Scientist: The target is 3-hydroxyanthranilic acid dioxygenase from Haploplasma.

Target sequence: MKLIETYEYNNEGYLKLFSYKEWRIAMLNYIDELDINNINHVEAHQETDEVFVLLEGKCQMILYCSERSEFEIVNLEKNKIYNIPSGVYHNHTLSNDAKVLIVEQENTDSLNSIRKYFTTEEKQKLYEIWRIKNEV

Starting nanobody, numbered sequentially along the chain: EVQLVESGGGLVQPGGSLRLSCAASDYTFSSYSFGWYRQAPGKGREFVAAIRPGGSTNYADSVKGRFTISRDNSKNTVYLQMNSLRAEDTAVYYCAAEHERRPNKLYWGQGTQVTVSS

Modelled complex:
Amino acid sequence: MKLIETYEYNNEGYLKLFSYKEWRIAMLNYIDELDINNINHVEAHQETDEVFVLLEGKCQMILYCSERSEFEIVNLEKNKIYNIPSGVYHNHTLSNDAKVLIVEQENTDSLNSIRKYFTTEEKQKLYEIWRIKNEV
Amino acid sequence: EVQLVESGGGLVQPGGSLRLSCAASDYTFSSYSFGWYRQAPGKGREFVAAIRPGGSTNYADSVKGRFTISRDNSKNTVYLQMNSLRAEDTAVYYCAAEHERRPNKLYWGQGTQVTVSS
Repeated sequence: MKLIETYEYNNEGYLKLFSYKEWRIAMLNYIDELDINNINHVEAHQETDEVFVLLEGKCQMILYCSERSEFEIVNLEKNKIYNIPSGVYHNHTLSNDAKVLIVEQENTDSLNSIRKYFTTEEKQKLYEIWRIKNEV
Repeated sequence: EVQLVESGGGLVQPGGSLRLSCAASDYTFSSYSFGWYRQAPGKGREFVAAIRPGGSTNYADSVKGRFTISRDNSKNTVYLQMNSLRAEDTAVYYCAAEHERRPNKLYWGQGTQVTVSS
């Protein structure tokens, strides 16, 4: 019997590592769908918060306020814990080397969440904010 | 890319039952989450039920206890058993899929009509 369980994930995309009660611990690594040019929506989970922890690389949280019809981009920092409260529209972009730890309720994904797809104008607005955020 | 084809819709009386099927065309069927959505005339598409690769399920409150989603990995098929049907269940029912490793991409079928009337 092992007294400590160890998990890692080095392939692309999302993998659930384990669950305890209602909570799922997962890893999210880069896939092409998470490049800024392929982000066409934001999503709100109605029954869970979603916790993000940046382990490696870069991750930008995209937030959308439906009341003001405005986007916000937050660059995640290592060693900080970010919680997206239930009902908040969000998405994210990852750099090619990113590794992100996710904690959320086990039975949550896009199939039981609310999506808002962007109009052409909204996608352009998001890209302009993204470009400014990424200028060095 | 997965292709989804729904079948099993039709006309049924209130209180009746139907079983919808969604055939998937991808060898990695067991790695997808599947869902059913429905859209009544003049309304938005609404969530009905979902099933994950590990078999866990979620249901909309309006269908809990009446509808059951299931999957058969050997047949690459997802089912929606609809019992105690009501007029408000009349809609086009769509199958949707998301690969467990690739969030942000949702695949849709073309839908199957369910009509509940006397």

Colleague: Every structure and binding outcome here is a computational prediction, not a measurement.

Scientist: In CDR1, Phe34 grazes the target's Leu111. Would F34W make the complex more or less stable?

Colleague: Less stable, by prediction. No reliable pose emerges, so I can only suggest that tryptophan is too bulky here.

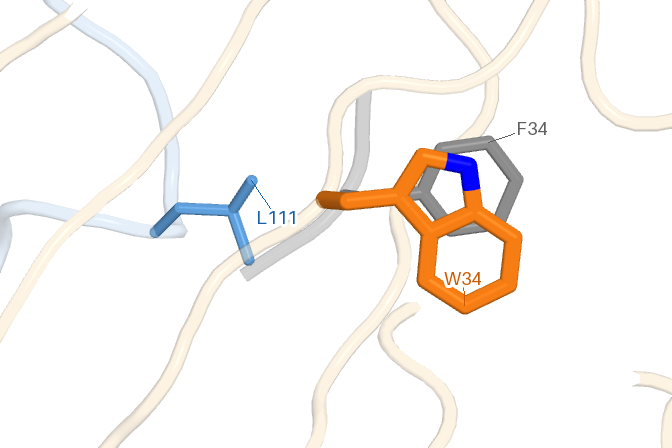
F34W near target Leu111, with the old side chain gray, the new one orange and target residues blue. Dashes in these pictures mark polar contacts in a single prediction; the description keeps to bonds found in a majority of the models.

Scientist: Lys105 in CDR3 lightly touches the target's Glu33 and Arg115. Does the K105H mutant outperform the baseline?

Colleague: No, it is predicted to do far worse, again without a dependable pose. Histidine is mostly neutral, so losing the positive charge near target Glu33 may matter.

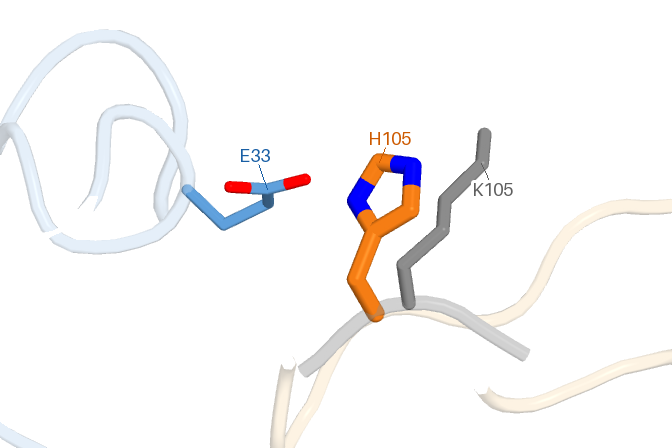
K105H near target Glu33.

Scientist: Arg52 in CDR2 forms a salt bridge with target Asp109 and hydrogen-bonds to the backbone of Asn107. Pro103 in CDR3 rests against target Tyr14 and Ile31. How does R52W+P103R affect the bound state?

Colleague: It is stabilised in the model, making this the baseline. Trp52 lies against target Asn107, Thr108, Asp109 and Asn112, and hydrogen-bonds to Asp109. Arg103 retains the Tyr14 contact and bonds through its backbone to target Glu33, Ser110 and Arg115, though it approaches the like-charged Arg24. The broad indole ring plausibly covers the target loop better, but this pair cannot separate the contributions.

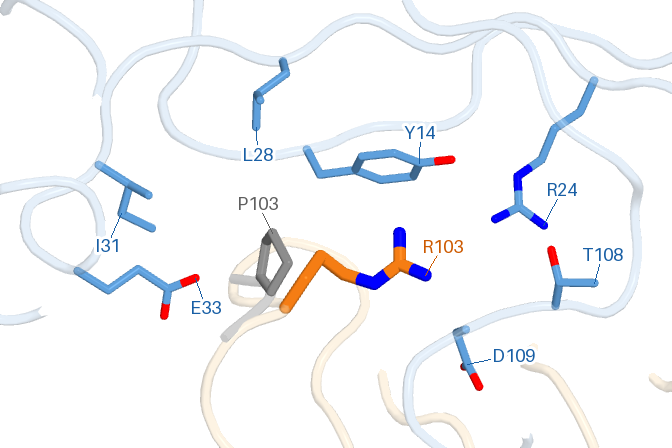
P103R among target Tyr14, Arg24, Ile31, Glu33 and Asp109.

Scientist: Phe34 and CDR3's Ala96 both just reach target Leu111. Is binding lower or higher after F34G+A96V?

Colleague: Predicted binding is higher, and both mutations carry forward. Val96 now presses against Leu111, while Gly34 remains marginal. The binder's Glu98 also gains packing and a backbone hydrogen bond at target Ser110. Enclosing the hydrophobic leucine more snugly may help, although either mutation could be responsible.

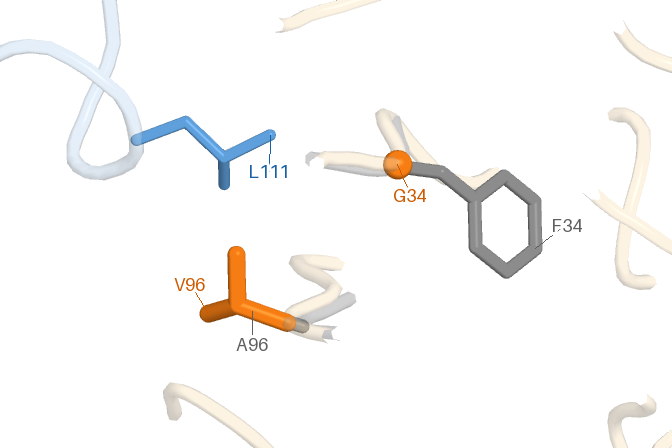
F34G+A96V around target Leu111.

Scientist: Ser33 in CDR1 hydrogen-bonds to target Asp109 and contacts Leu111. Asn58 in CDR2 skims target Glu47 and Asn112. What would S33L+N58Y do to stability?

Colleague: The modelled complex is far less stable. Tyr58 bonds to Glu47 and leans on Asn112, but Leu33 only packs against Asp109 and Leu111. The binder's Trp52 and Glu98 lose their packing on Asp109, and Ala50 its packing on Leu111. Replacing a hydroxyl with hydrocarbon beside a carboxylate may cost more than the new contacts return.

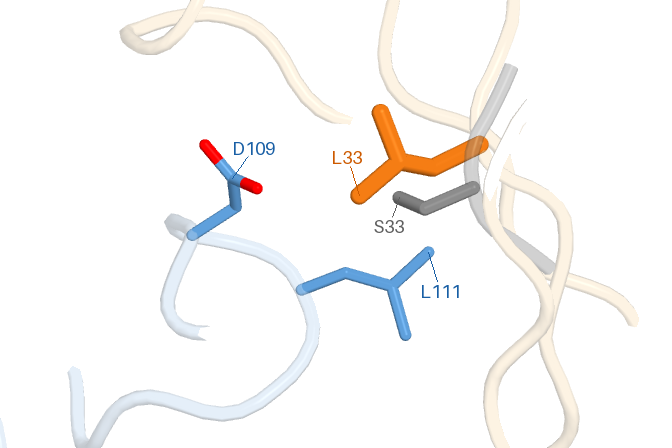
S33L beside target Asp109 and Leu111.

Scientist: Val96 sits against target Leu111. Asn104 in CDR3 contacts target Glu33 and His41, with its backbone bonded to Glu33 and Arg115. Does V96A+N104G beat the baseline?

Colleague: No, it underperforms in the prediction. Ala96 hardly reaches Leu111, and Gly104 keeps only the Arg115 bond. Trimming both side chains probably loosens the fit, and glycine may make the loop floppier.

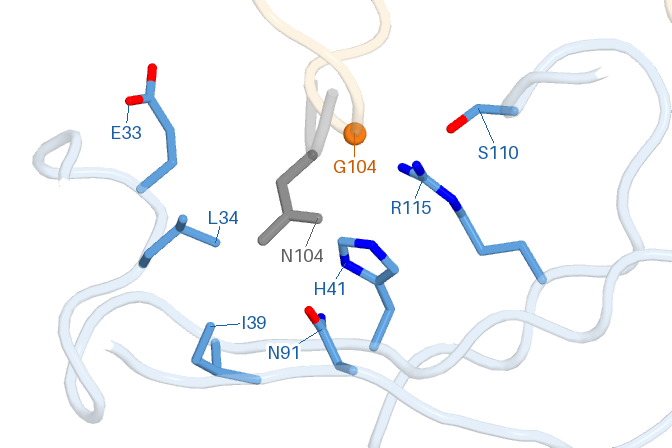
N104G with target residues including Glu33, His41 and Arg115.

Scientist: Back to Lys105, at the fringe of target Glu33 and Arg115. What is the impact of K105E?

Colleague: The computed bound state is strongly destabilised. Glu105 puts a negative charge near target Glu33, and the binder's Glu98 loses its salt bridge to Arg115. Together with the histidine result, this suggests that the lysine's charge matters despite its faint contacts.

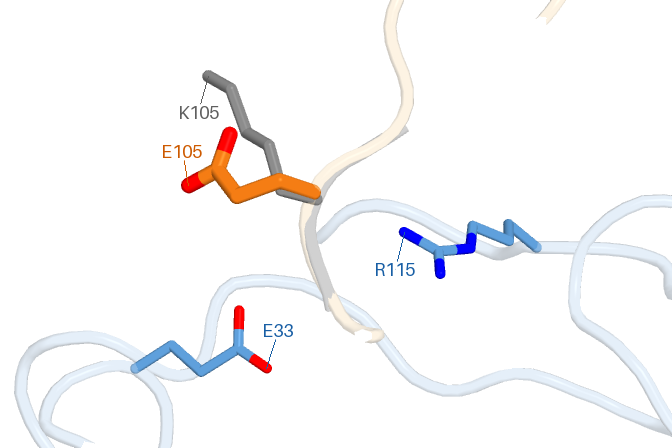
K105E near target Glu33 and Arg115.

Scientist: Ser33 bonds to target Asp109, and Ala97 in CDR3 grazes target Leu111. Does S33D+A97V raise or lower binding?

Colleague: It lowers predicted binding sharply. Asp33 packs against Asp109 and Leu111 without the hydrogen bond, and Val97 has no consistent target contact. Repulsion between the two aspartates is the likeliest cause, though valine may contribute.

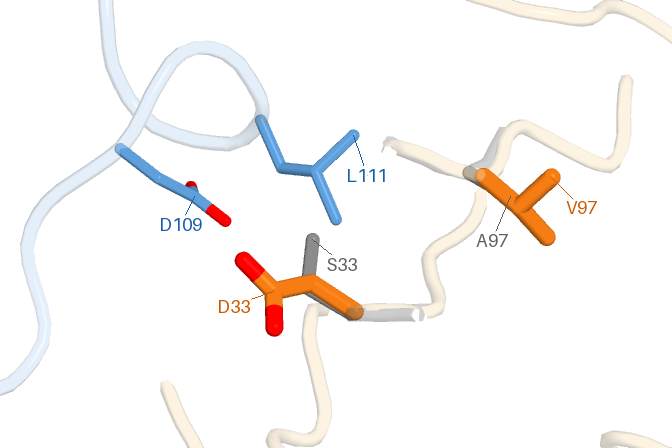
S33D+A97V near target Asp109 and Leu111.

Scientist: Glu98 in CDR3 hydrogen-bonds to the side chain and backbone of target Ser110, pairs with Arg115 and lies against Asp109. Would E98Q give a more or less stable complex?

Colleague: More stable, according to the model, so it becomes the baseline. Gln98 keeps both Ser110 bonds, and the binder's Arg103 gains one to the backbone of target Thr108. The amide preserves hydrogen bonding without a negative charge beside Asp109, which apparently outweighs losing the salt bridge.

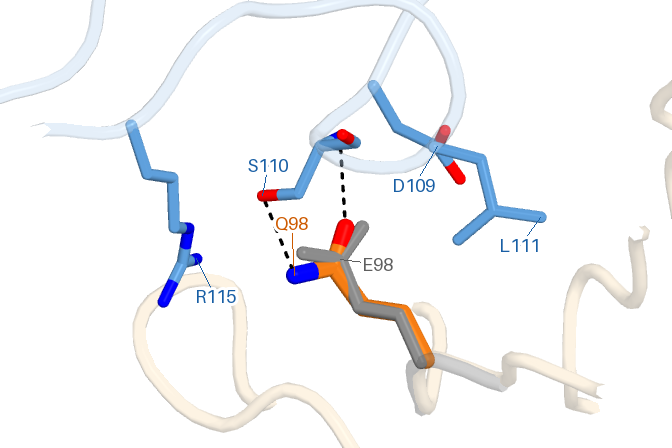
E98Q among target Asp109, Ser110, Leu111 and Arg115.

Scientist: Ser56 in CDR2 hydrogen-bonds to target Asn107. Arg103 touches target Tyr14 and bonds to Glu33, Thr108, Ser110 and Arg115. Is S56Y+R103N an improvement?

Colleague: No, it is predicted to be far worse and has no trustworthy pose. Tyrosine might crowd Asn107, or asparagine might reshape CDR3, but there are no contacts to decide between them.

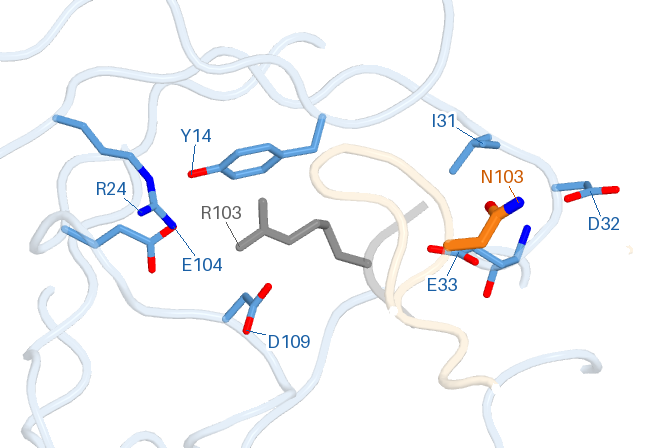
R103N laid onto the earlier design's pose, with target residues including Tyr14, Arg24 and Glu33.

Scientist: Gly34 and Gly35 in CDR1 barely meet target Leu111. What happens to the bound state with G34S+G35L?

Colleague: It is greatly destabilised in the prediction. Ser34 makes no lasting contact, and Leu35 only brushes target Ser110. Binder Ser33 loses its bond to Asp109, and framework Tyr37 its bond to the Leu111 backbone. The added bulk may displace the target loop.

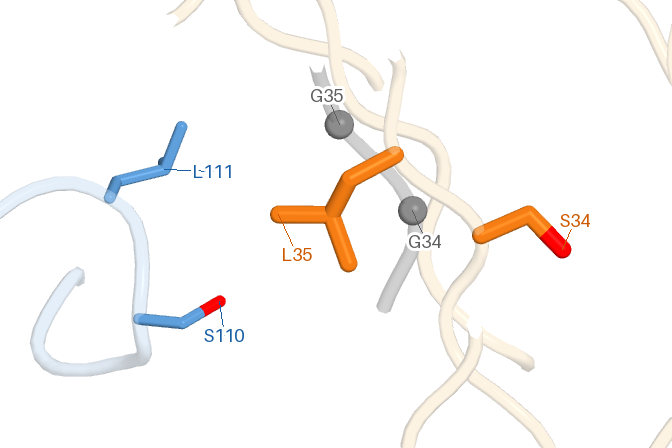
G34S+G35L near target Ser110 and Leu111.

Scientist: Ser33 and Ser56 hydrogen-bond to target Asp109 and Asn107, respectively. Where does S33T+S56I leave binding?

Colleague: Much lower, as computed. Thr33 keeps the Asp109 bond and touches Leu111, while Ile56 gives up the Asn107 bond and rests on target Glu106. The binder's Arg103 also loses bonds to Thr108 and Ser110. I suspect the missing hydroxyl at 56, but threonine's extra methyl cannot be cleared.

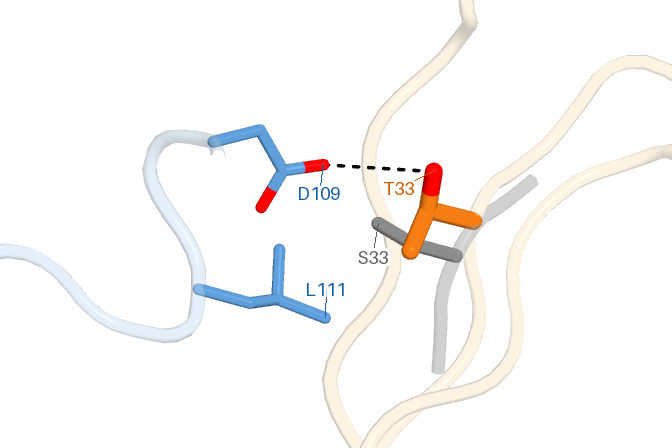
S33T beside target Asp109 and Leu111.

Scientist: Arg103 lies on target Tyr14 near Arg24 and Glu33, and CDR3's Leu106 rests on target Ser110 and Arg115. Would R103E+L106M make the complex more or less stable?

Colleague: Far less stable, by prediction, with no convincing pose. Glutamate might suit Arg24, but target Glu33 and Asp109 could repel it. That is conjecture, and methionine's share is unknown.

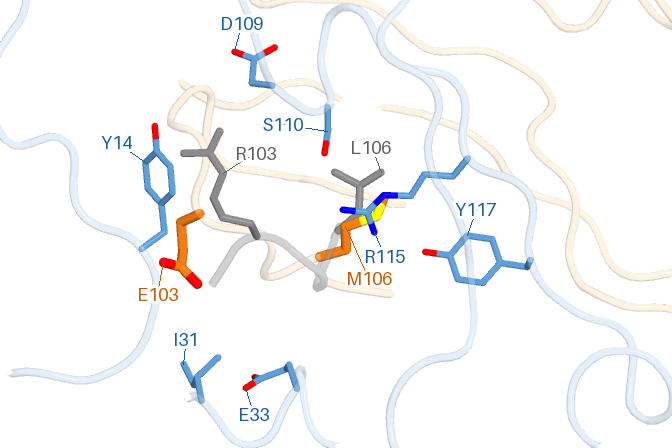
R103E+L106M with target residues including Tyr14, Glu33, Asp109, Ser110 and Arg115.

Scientist: R103P alone restores the original proline where arginine has its Tyr14 contact and hydrogen bonds to the target. Does that mutant outperform the baseline?

Colleague: No, predicted performance is on par, and Arg103 stays. Pro103 settles against target Leu34, and the backbone of binder Lys105 picks up a bond to target Glu33. Arginine thus seems dispensable, hinting that Trp52 supplied the earlier gain, although the background has since changed.

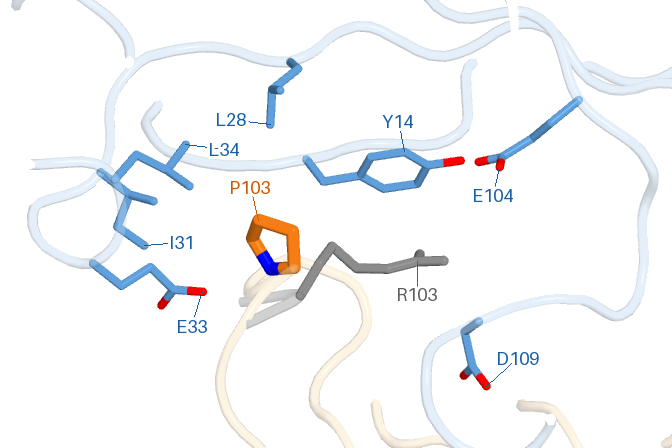
R103P with target residues including Tyr14, Glu33 and Leu34.

Scientist: Leu106 contacts target Ser110 and Arg115. How would you characterise L106F?

Colleague: The modelled bound state is destabilised. Phe106 keeps those contacts and adds target Leu111, but binder Ser33 loses its Asp109 bond and Gln98 its bond to the Ser110 backbone. The larger ring may nudge the target loop away from its polar partners.

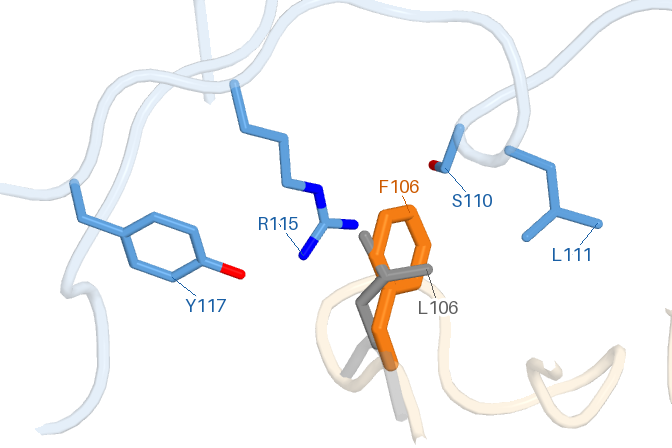
L106F among target Ser110, Leu111, Arg115 and Tyr117.

Scientist: Ala97 skims target Leu111, and Arg101 in CDR3 pairs backbone to backbone with target Tyr14. Is binding lower or higher with A97I+R101K?

Colleague: Neither; it is predicted to be essentially the same, so the baseline stands. Ile97 still scarcely touches Leu111. Lys101 keeps the Tyr14 bond and adds contact with target Glu12 and Gly13. A backbone bond needs no particular side chain, which may explain the tolerance.

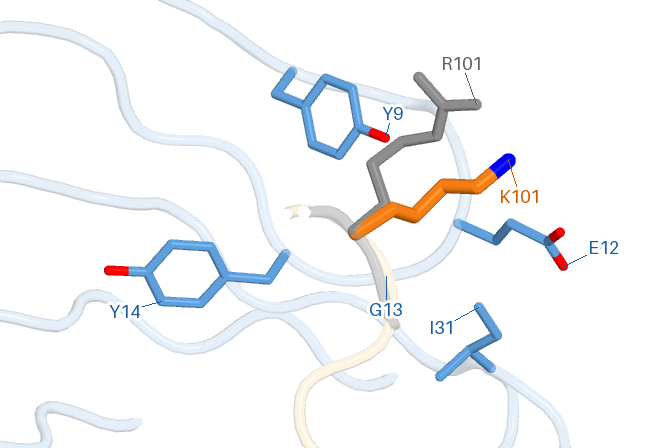
R101K with target residues including Glu12, Gly13 and Tyr14.

Scientist: Which design is best overall?

Colleague: The one carrying F34G+R52W+A96V+E98Q+P103R. It is predicted to bind far better than the starting nanobody, with a confidently modelled interface.

Final sequence: EVQLVESGGGLVQPGGSLRLSCAASDYTFSSYSGGWYRQAPGKGREFVAAIWPGGSTNYADSVKGRFTISRDNSKNTVYLQMNSLRAEDTAVYYCVAQHERRRNKLYWGQGTQVTVSS

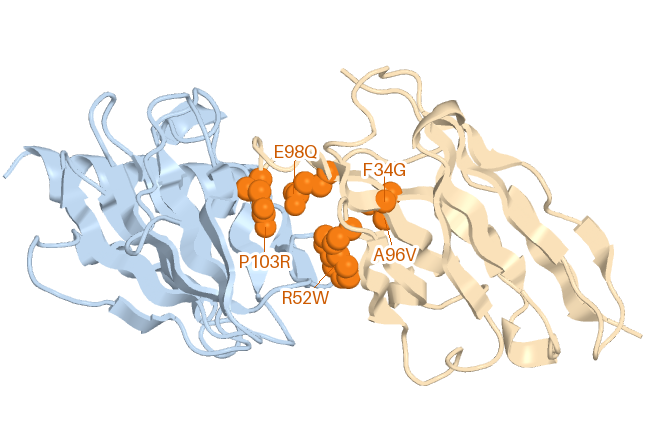
The final complex, with the target pale blue, the binder pale orange and side chains that differ from the start as orange spheres.

Scientist: What does this target want from a binder?

Colleague: The predictions favor a close fit around the target loop from Asn107 to Asn112. Its Leu111 takes a hydrophobic pocket made of binder Tyr37, Phe47, Ala50 and Val96, with tryptophan at 52 covering the neighbouring residues. Small hydroxyl side chains at binder positions 33 and 56 meet target Asp109 and Asn107, and a neutral amide at 98 meets Ser110.

In CDR3, they favor backbone bonds from positions 101 and 104 to target Tyr14, Glu33 and Arg115, with positive charges at 102 and 105 near the target's acidic Asp32 and Glu33. Position 103 accepts arginine or proline, and 101 appears to accept lysine.

They disfavor negative charge facing target Asp109 or Glu33, tryptophan at 34, phenylalanine at 106, and probably bulk at 35 or replacement of either serine, though those last lessons come only from paired mutations.